The starting design was a 90-residue helical minibinder set against subunit F of the V/A-type H+-transporting ATPase from Marimonas.

Target sequence: MQEILFIGDEVTAAGFRLAGVDTRVAAPGEAAELVTAEMPQRRVILLTTELGQALPKAVMDRLQQSAEPVVVFLPDLPGRAGALDLEARVRRELGIEGDG

Starting binder sequence: MSEEISEREKRLRERIREKMLEKFEDFFRFAIEKFAEYKDEDPEVREELEENIKNSEPGKDLQKFLRDMLEEVLEMRKEEEDEKKEKKEE

Predicted complex (target, then binder):
């Protein structure tokens, strides 16, 4: 599903990748350049709230005003519900070796 | 006048986010259980497993939701633009 891009943490990206969604893992300092570069090519961008909080105001304003791509902000799933066991299990079962 | 997201769109996006989280969690748990069943498989078997997970009912449900979500937001924005044009003509 090339029309949709997820940008966020490694664990969440692994899940979307298994669903057939294009994904990019990015640190907060990388997000603005990556989002800006992908906007002309995507119809939907899924972005974690953590990365959204790191965006310059000008970039955030562009995302919020954009008709295409539609930008949807998602909370970081593994870290928000106290699901440390879920995150550890995901890393083990999916072979993700982030030491973060 | 700045182009702010309408209250209607804000509520739609919030509802979409909540549903997205539910469907993503369901799909992710389904995928984890499937990987746990086939631990220690060679790369060809793993690649086939990933394809089967993507084409599973939970996988198809999430993919359909993602497509429907996009169409819903775009349709709402089109309706709001049409309403603004009609209001100016009246």
């Amino acid at each position: 599903m090339q029309e949709i891009l997820f940008i966020g943490d490694e664990v969440t990206a692994a899940g979307f990748r298994l669903a057939g969604v294009d994904t990019r893992v990015a640190a907060p300092g990388e997000a603005a350049e990556l989002v800006t570069a992908e906007m002309p090519q995507r119809r939907v961008i899924l972005l974690t709230t953590e990365l959204g909080q790191a965006l310059p105001k000008a970039v955030m304003d562009r995302l919020q005003q954009s008709a295409e791509p539609v930008v949807v902000f998602l909370p970081d799933l593994p870290g928000r519900a106290g699901a440390l066991d879920l995150e550890a299990r995901v890393r083990r079962e999916l072979g993700i070796e982030g030491d973060g | 006048m700045s182009e702010e997201i309408s209250e209607r769109e804000k509520r739609l996006r919030e509802r979409i986010r909540e549903k997205m989280l539910e469907k993503f969690e369901d799909f992710f748990r389904f995928a984890i259980e499937k990987f746990a069943e086939y631990k220690d498989e060679d790369p060809e078997v793993r690649e086939e497993l990933e394809e089967n997970i993507k084409n599973s009912e939970p996988g198809k449900d999430l993919q359909k939701f993602l497509r429907d979500m996009l169409e819903e937001v775009l349709e709402m924005r089109k309706e709001e633009e049409d309403e603004k044009k009609e209001k100016k003509e009246e």

Binder helix 1 laid M20, F24, F27 and F28 across the target helix bearing G15, F16, L18 and A19, while its I32 and F35 reached target V90 and L94, respectively. Helix 2 met the area around target L18 and A19, and helix 3 covered target M1, I4, V44 and V70. All structures were computed, not measured, and every effect was inferred by comparing predicted interfaces. Each mutant was compared with the reference, the best design up to that point.

One mutant combined E9I in helix 1 with L74M in helix 3. E9 had no stable target contact, and L74 only grazed target R43, A67 and V70. After these substitutions, predicted affinity was higher, and the mutant became the reference. I9 rested against target A67 and M74 against R43, while binder R13 gained a hydrogen bond to the target Q64 backbone. Added nonpolar contact may have helped, although the substitutions were not tested separately.

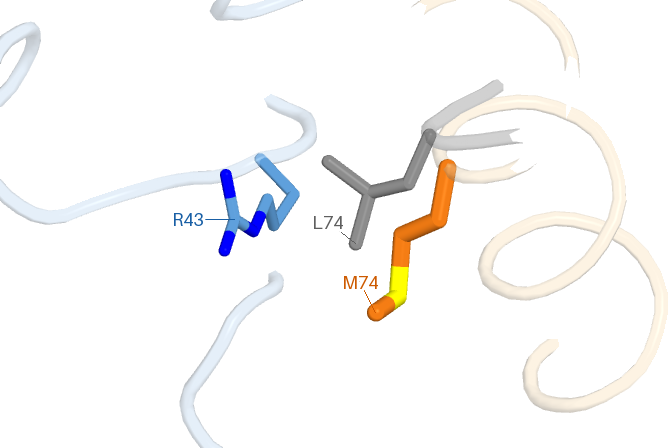
L74M near target R43, with the old binder overlaid on the new pose, the old side chain in gray, the new one in orange and target residues in blue. Throughout, dashed lines are the polar contacts of just the one model drawn; the text follows the consensus of the predictions, so the two can differ.

K54M altered a helix 2 lysine that lightly touched target L18, A19 and G20. With it in place, the binder was predicted to underperform the reference. M54 settled against L18, but binder Q63 lost its contact with target M1. The new hydrophobic contact apparently did not compensate for changes nearby.

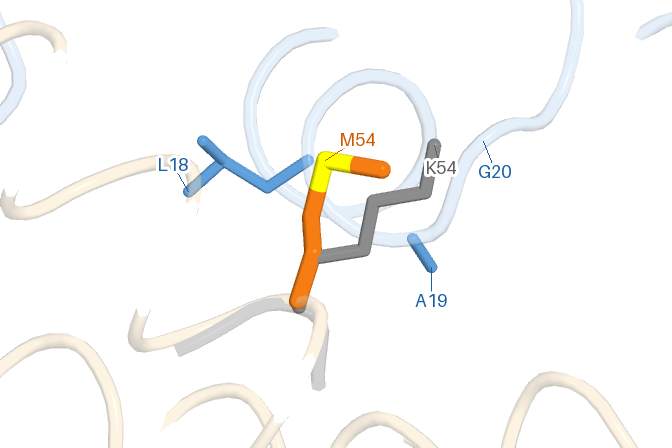
K54M beside target L18, A19 and G20.

Q63K replaced the helix 3 glutamine that lay against target M1. The substitution weakened predicted binding. K63 only brushed M1 and A19, and binder F27 and R46 lost their contacts with target A19 and L94, respectively. A long, charged side chain may have fitted poorly at this largely nonpolar spot.

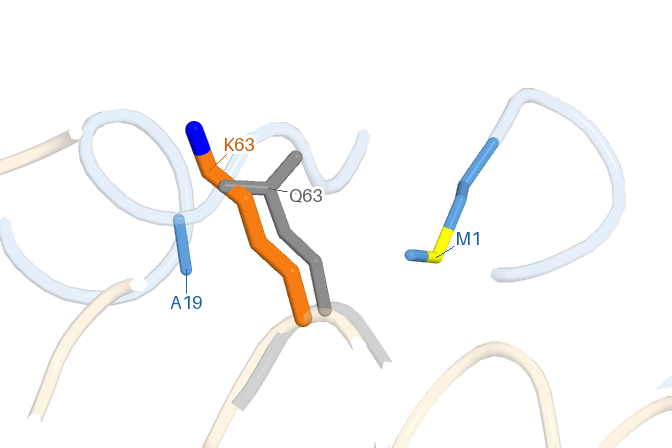
Q63K beside target M1 and A19.

L21F enlarged a helix 1 residue in contact with target P75 and L77. Predicted affinity was essentially unaltered, and the reference was kept. F21 retained both contacts and reached target R80, suggesting that the site had room for a ring but gained little from one.

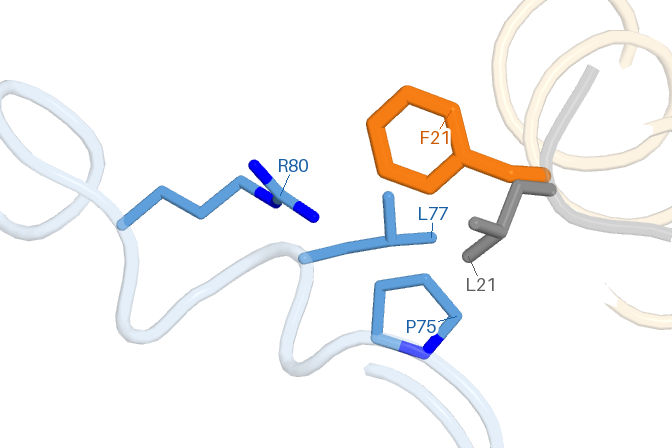
L21F with target P75, L77 and R80.

F24L changed the helix 1 phenylalanine that sat against target T12, G15, F16 and L77. The model indicated improved binding, and the substitution was carried forward. L24 contacted only G15 and F16, while at the binder's N-terminal end M1 reached target Q65 and A67, and I9 reached V70. Because glycine has no side chain, a helix can approach G15 closely, and the smaller leucine may have let helix 1 seat better along its length.

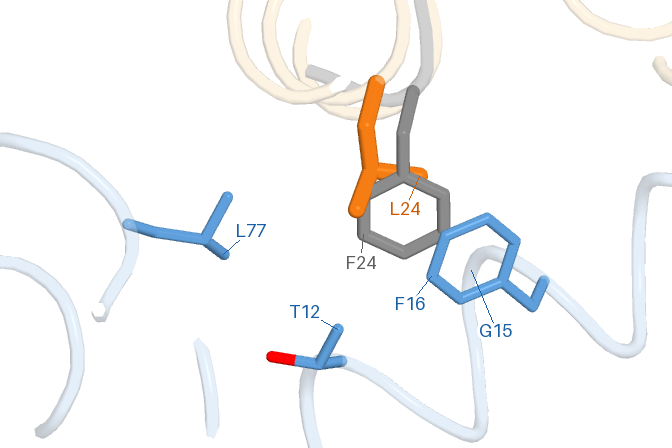
F24L with target T12, G15, F16 and L77.

L70R introduced a charge in helix 3, where leucine contacted target E3, I4 and R43. After this substitution, predicted affinity was much lower. R70 formed a salt bridge with E3 but gave up I4 and R43, and binder M20 lost target L74. The ion pair probably could not repay the lost hydrophobic packing, particularly with the positive target R43 nearby.

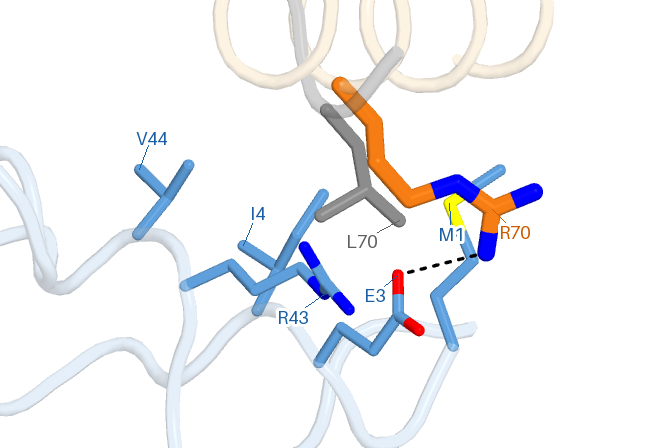
L70R among target M1, E3, I4, R43 and V44.

K54V was paired with R67Y. In the reference, K54 lay against target A19, and R67 in helix 3 skimmed target M1. With both in place, the binder was predicted to fall far short of the reference. V54 contacted target L18 and Y67 contacted target M1, but binder M1 and I9 lost the contacts gained with F24L. As with K54M, a hydrophobic residue at position 54 accompanied a decline, although the tyrosine's share was unknown.

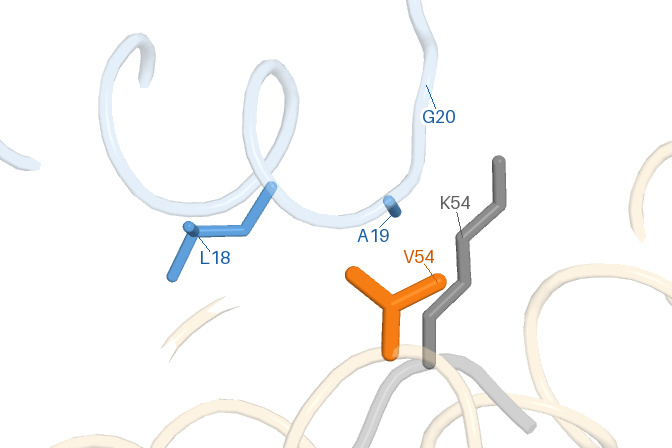
K54V beside target L18, A19 and G20.

F28V shrank a helix 1 residue that spanned target V11, T12, G15, L77, L86 and V90. It strengthened predicted binding and was adopted into the reference. V28 touched only L77, but binder E18 formed a salt bridge with target R80, and binder R29 gained one with D85 as well as a hydrogen bond to the G82 backbone. Removing the ring may have allowed these polar partners to meet, a case in which a residue's many contacts did not mean the best fit.

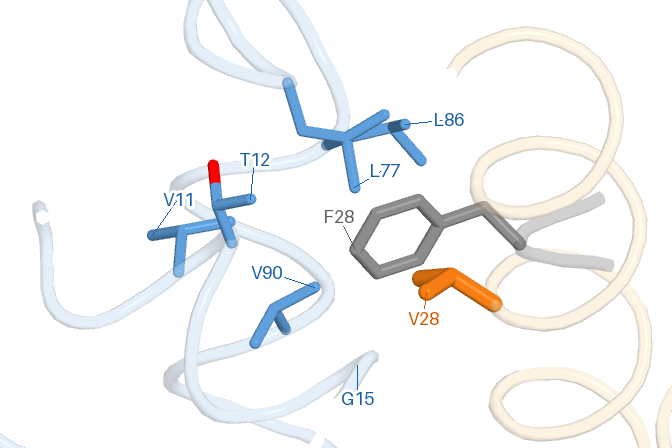
F28V with target V11, T12, G15, L77, L86 and V90.

L21E and F35Y were made together in helix 1, where L21 contacted target L74, P75 and R80, and F35 contacted E93 and L94. Predicted affinity was compromised. Y35 kept the same partners, whereas E21 lost L74 and stayed against P75 and R80 without forming a salt bridge. The bridge from binder E18 to R80 also disappeared. A carboxylate on a partly hydrophobic surface was a plausible cause, but a cost from the tyrosine could not be excluded.

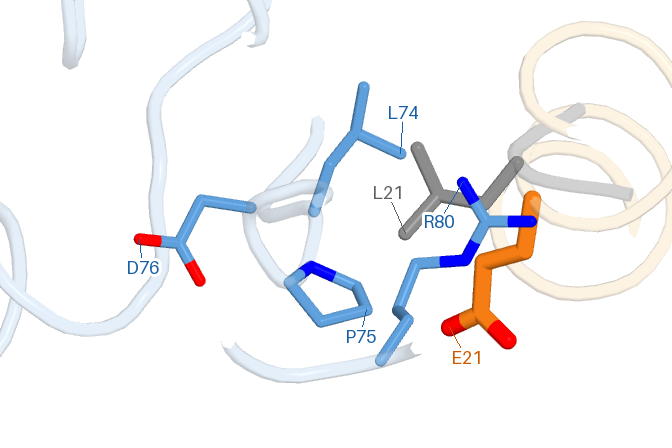
L21E with target L74, P75, D76 and R80.

E81L replaced a helix 3 glutamate that made no lasting contact with the target. The model gave about the same binding, so the reference stood. L81 reached target A67, but binder M1 and I9 both lost that residue, suggesting that contacts had merely been exchanged.

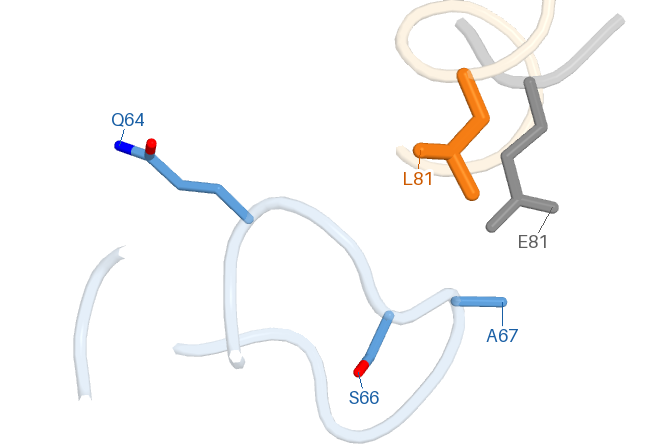
E81L near target Q64, S66 and A67, with the old binder overlaid on the new pose.

F27V was combined with A36P in helix 1. F27 lay across target L18 and A19, and A36 was only marginally in contact with E93. After these substitutions, predicted affinity was about the same, and neither was retained. V27 just reached L18, P36 remained peripheral, and binder I32 picked up target L94. The ring at position 27 thus seemed dispensable in this pairing. The contacts did not explain why proline, usually disruptive in a helix, was tolerated.

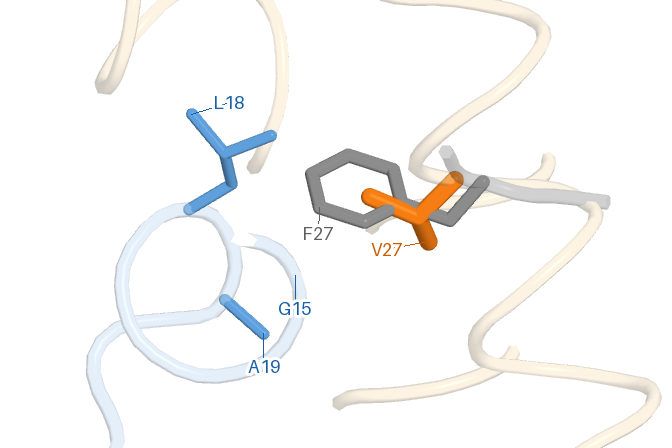
F27V with target G15, L18 and A19.

E18W and A36T altered the glutamate paired with target R80 and the alanine at the fringe of target E93. With both in place, the binder was predicted to roughly match the reference, which was kept. W18 lay against target P75 and T36 hydrogen-bonded to R89, while the links from binder E18 to R80 and from R29 to G82 and D85 were lost. Gains and losses may have cancelled.

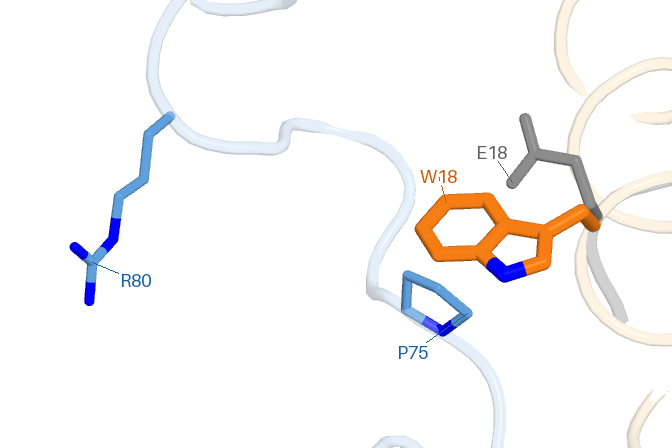
E18W with target P75 and R80.

Q63N was made with K84R. Q63 rested on target M1 and A19, whereas K84, further along helix 3, had no persistent target contact. The pair improved predicted binding and entered the reference. N63 touched M1 and A19 only lightly, and R84 still had no steady partner, but binder L21 gained target F16 and binder L66 gained V21. A short, neutral residue at position 63 may have eased neighboring packing in a way lysine had not, though neither substitution could be credited alone.

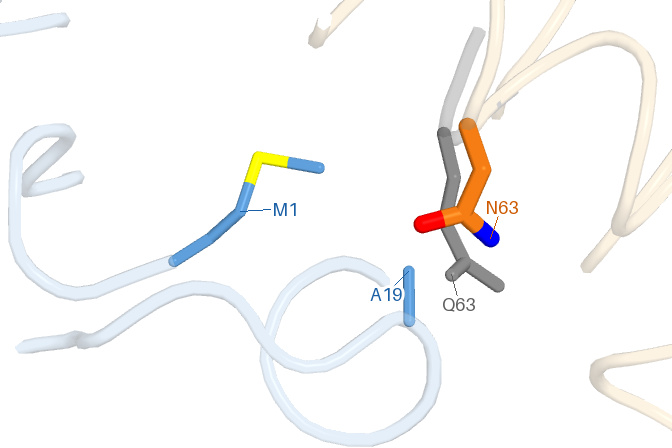
Q63N beside target M1 and A19.

L24Y placed an aromatic ring where leucine contacted target G15, F16 and L77. Predicted affinity was severely compromised. The complex could not be modelled reliably, so no new contacts were assigned. Together with the preference for leucine over phenylalanine, this suggested a tight, nonpolar site ill suited to a ring, especially one bearing a hydroxyl.

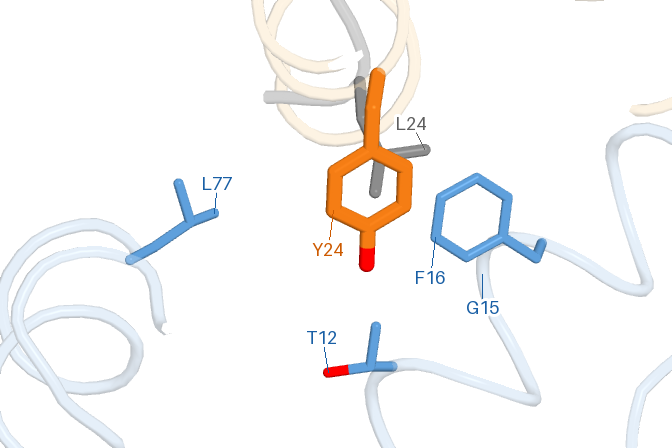
L24Y with target T12, G15, F16 and L77.

I16V trimmed a helix 1 residue lying against target V72. The model indicated essentially unaltered binding, and the reference kept isoleucine. V16 preserved the contact, so either branched hydrophobic side chain appeared sufficient.

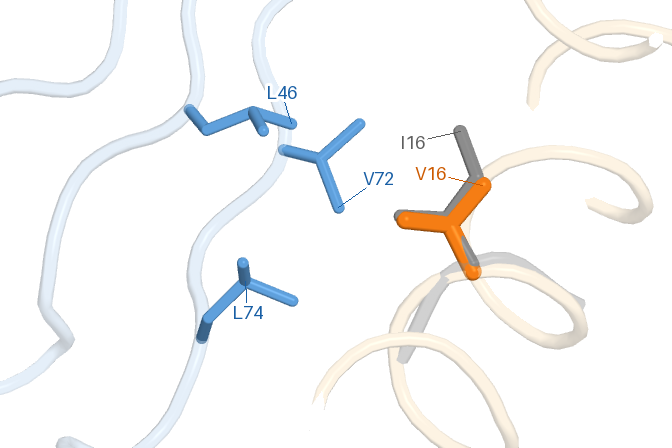
I16V with target L46, V72 and L74.

I16V was also tested with I32Q, which replaced a helix 1 isoleucine set against target R89, V90 and E93. After the double substitution, predicted affinity was lower. V16 again held target V72, while Q32 kept R89 and hydrogen-bonded to the L86 backbone but lost V90 and E93. Since I16V alone had been neutral, I32Q was the likely cause, with a hydrogen bond failing to replace hydrophobic cover over V90.

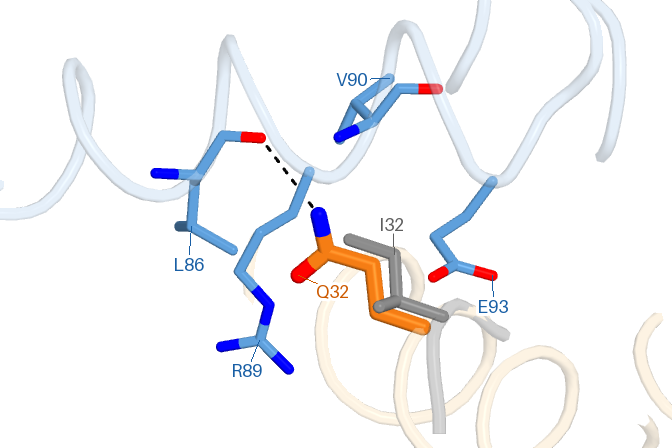
I32Q with target L86, R89, V90 and E93.

S6L in helix 1 and M76E in helix 3 changed residues that had no consistent target contact. With both in place, the binder was predicted to trail the reference. L6 only grazed target Q65 and E76 stayed clear of the target, while binder L21, F35 and L66 lost target F16, L18 and V21, respectively. The substituted residues' own contacts did not account for this decline.

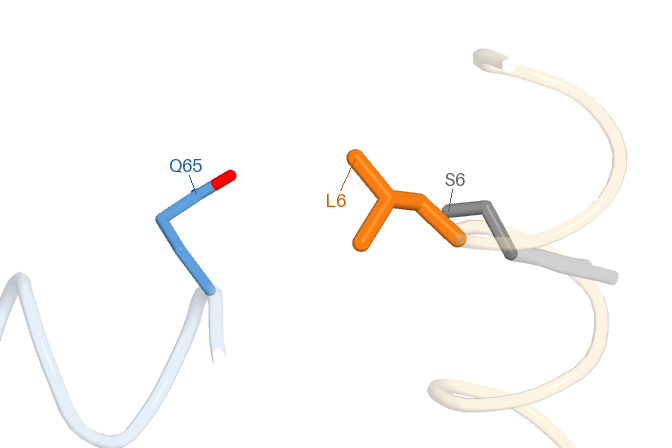
S6L near target Q65.

The best design overall carried E9I, F24L, F28V, Q63N, L74M and K84R. It was predicted to bind far better than the starting design, and its interface was modelled with confidence.

Final binder sequence: MSEEISERIKRLRERIREKMLEKLEDFVRFAIEKFAEYKDEDPEVREELEENIKNSEPGKDLNKFLRDMLEEVMEMRKEEEDERKEKKEE

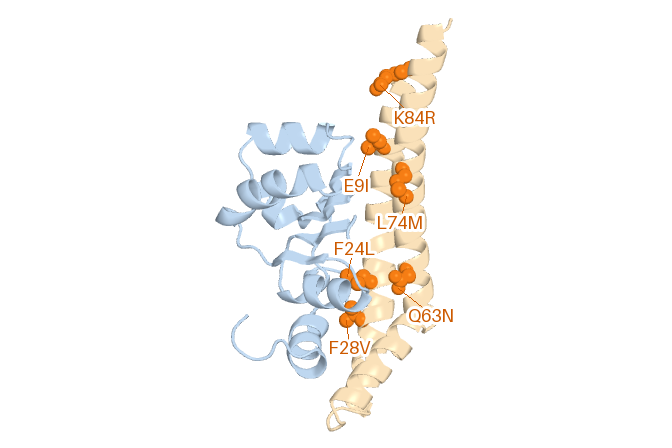
The final complex, with the target in pale blue, the binder in pale orange and side chains that differ from the start as orange spheres.

Overall, the predictions favored a hydrophobic helix 1 face with modest side chains at its center: leucine at binder position 24, over target G15 and F16, and valine at 28, against L77. Nonpolar binder residues flanked these, with I9 on target A67 and V70, isoleucine or valine at 16 on V72, M20 on F16 and L74, leucine or phenylalanine at 21 on P75, and I32 on V90. On helix 3, L66, M69 and L70 covered target I4 and M74 met R43, while a neutral amide suited position 63. Salt bridges lay at the rim, from binder E25, R29 and R77 to target R80, D85 and E68, respectively. The predictions disfavored aromatic rings at 24 and 28, glutamine at 32, positive charge at 63 and 70 and, less certainly, glutamate at 21 and hydrophobic replacements for K54.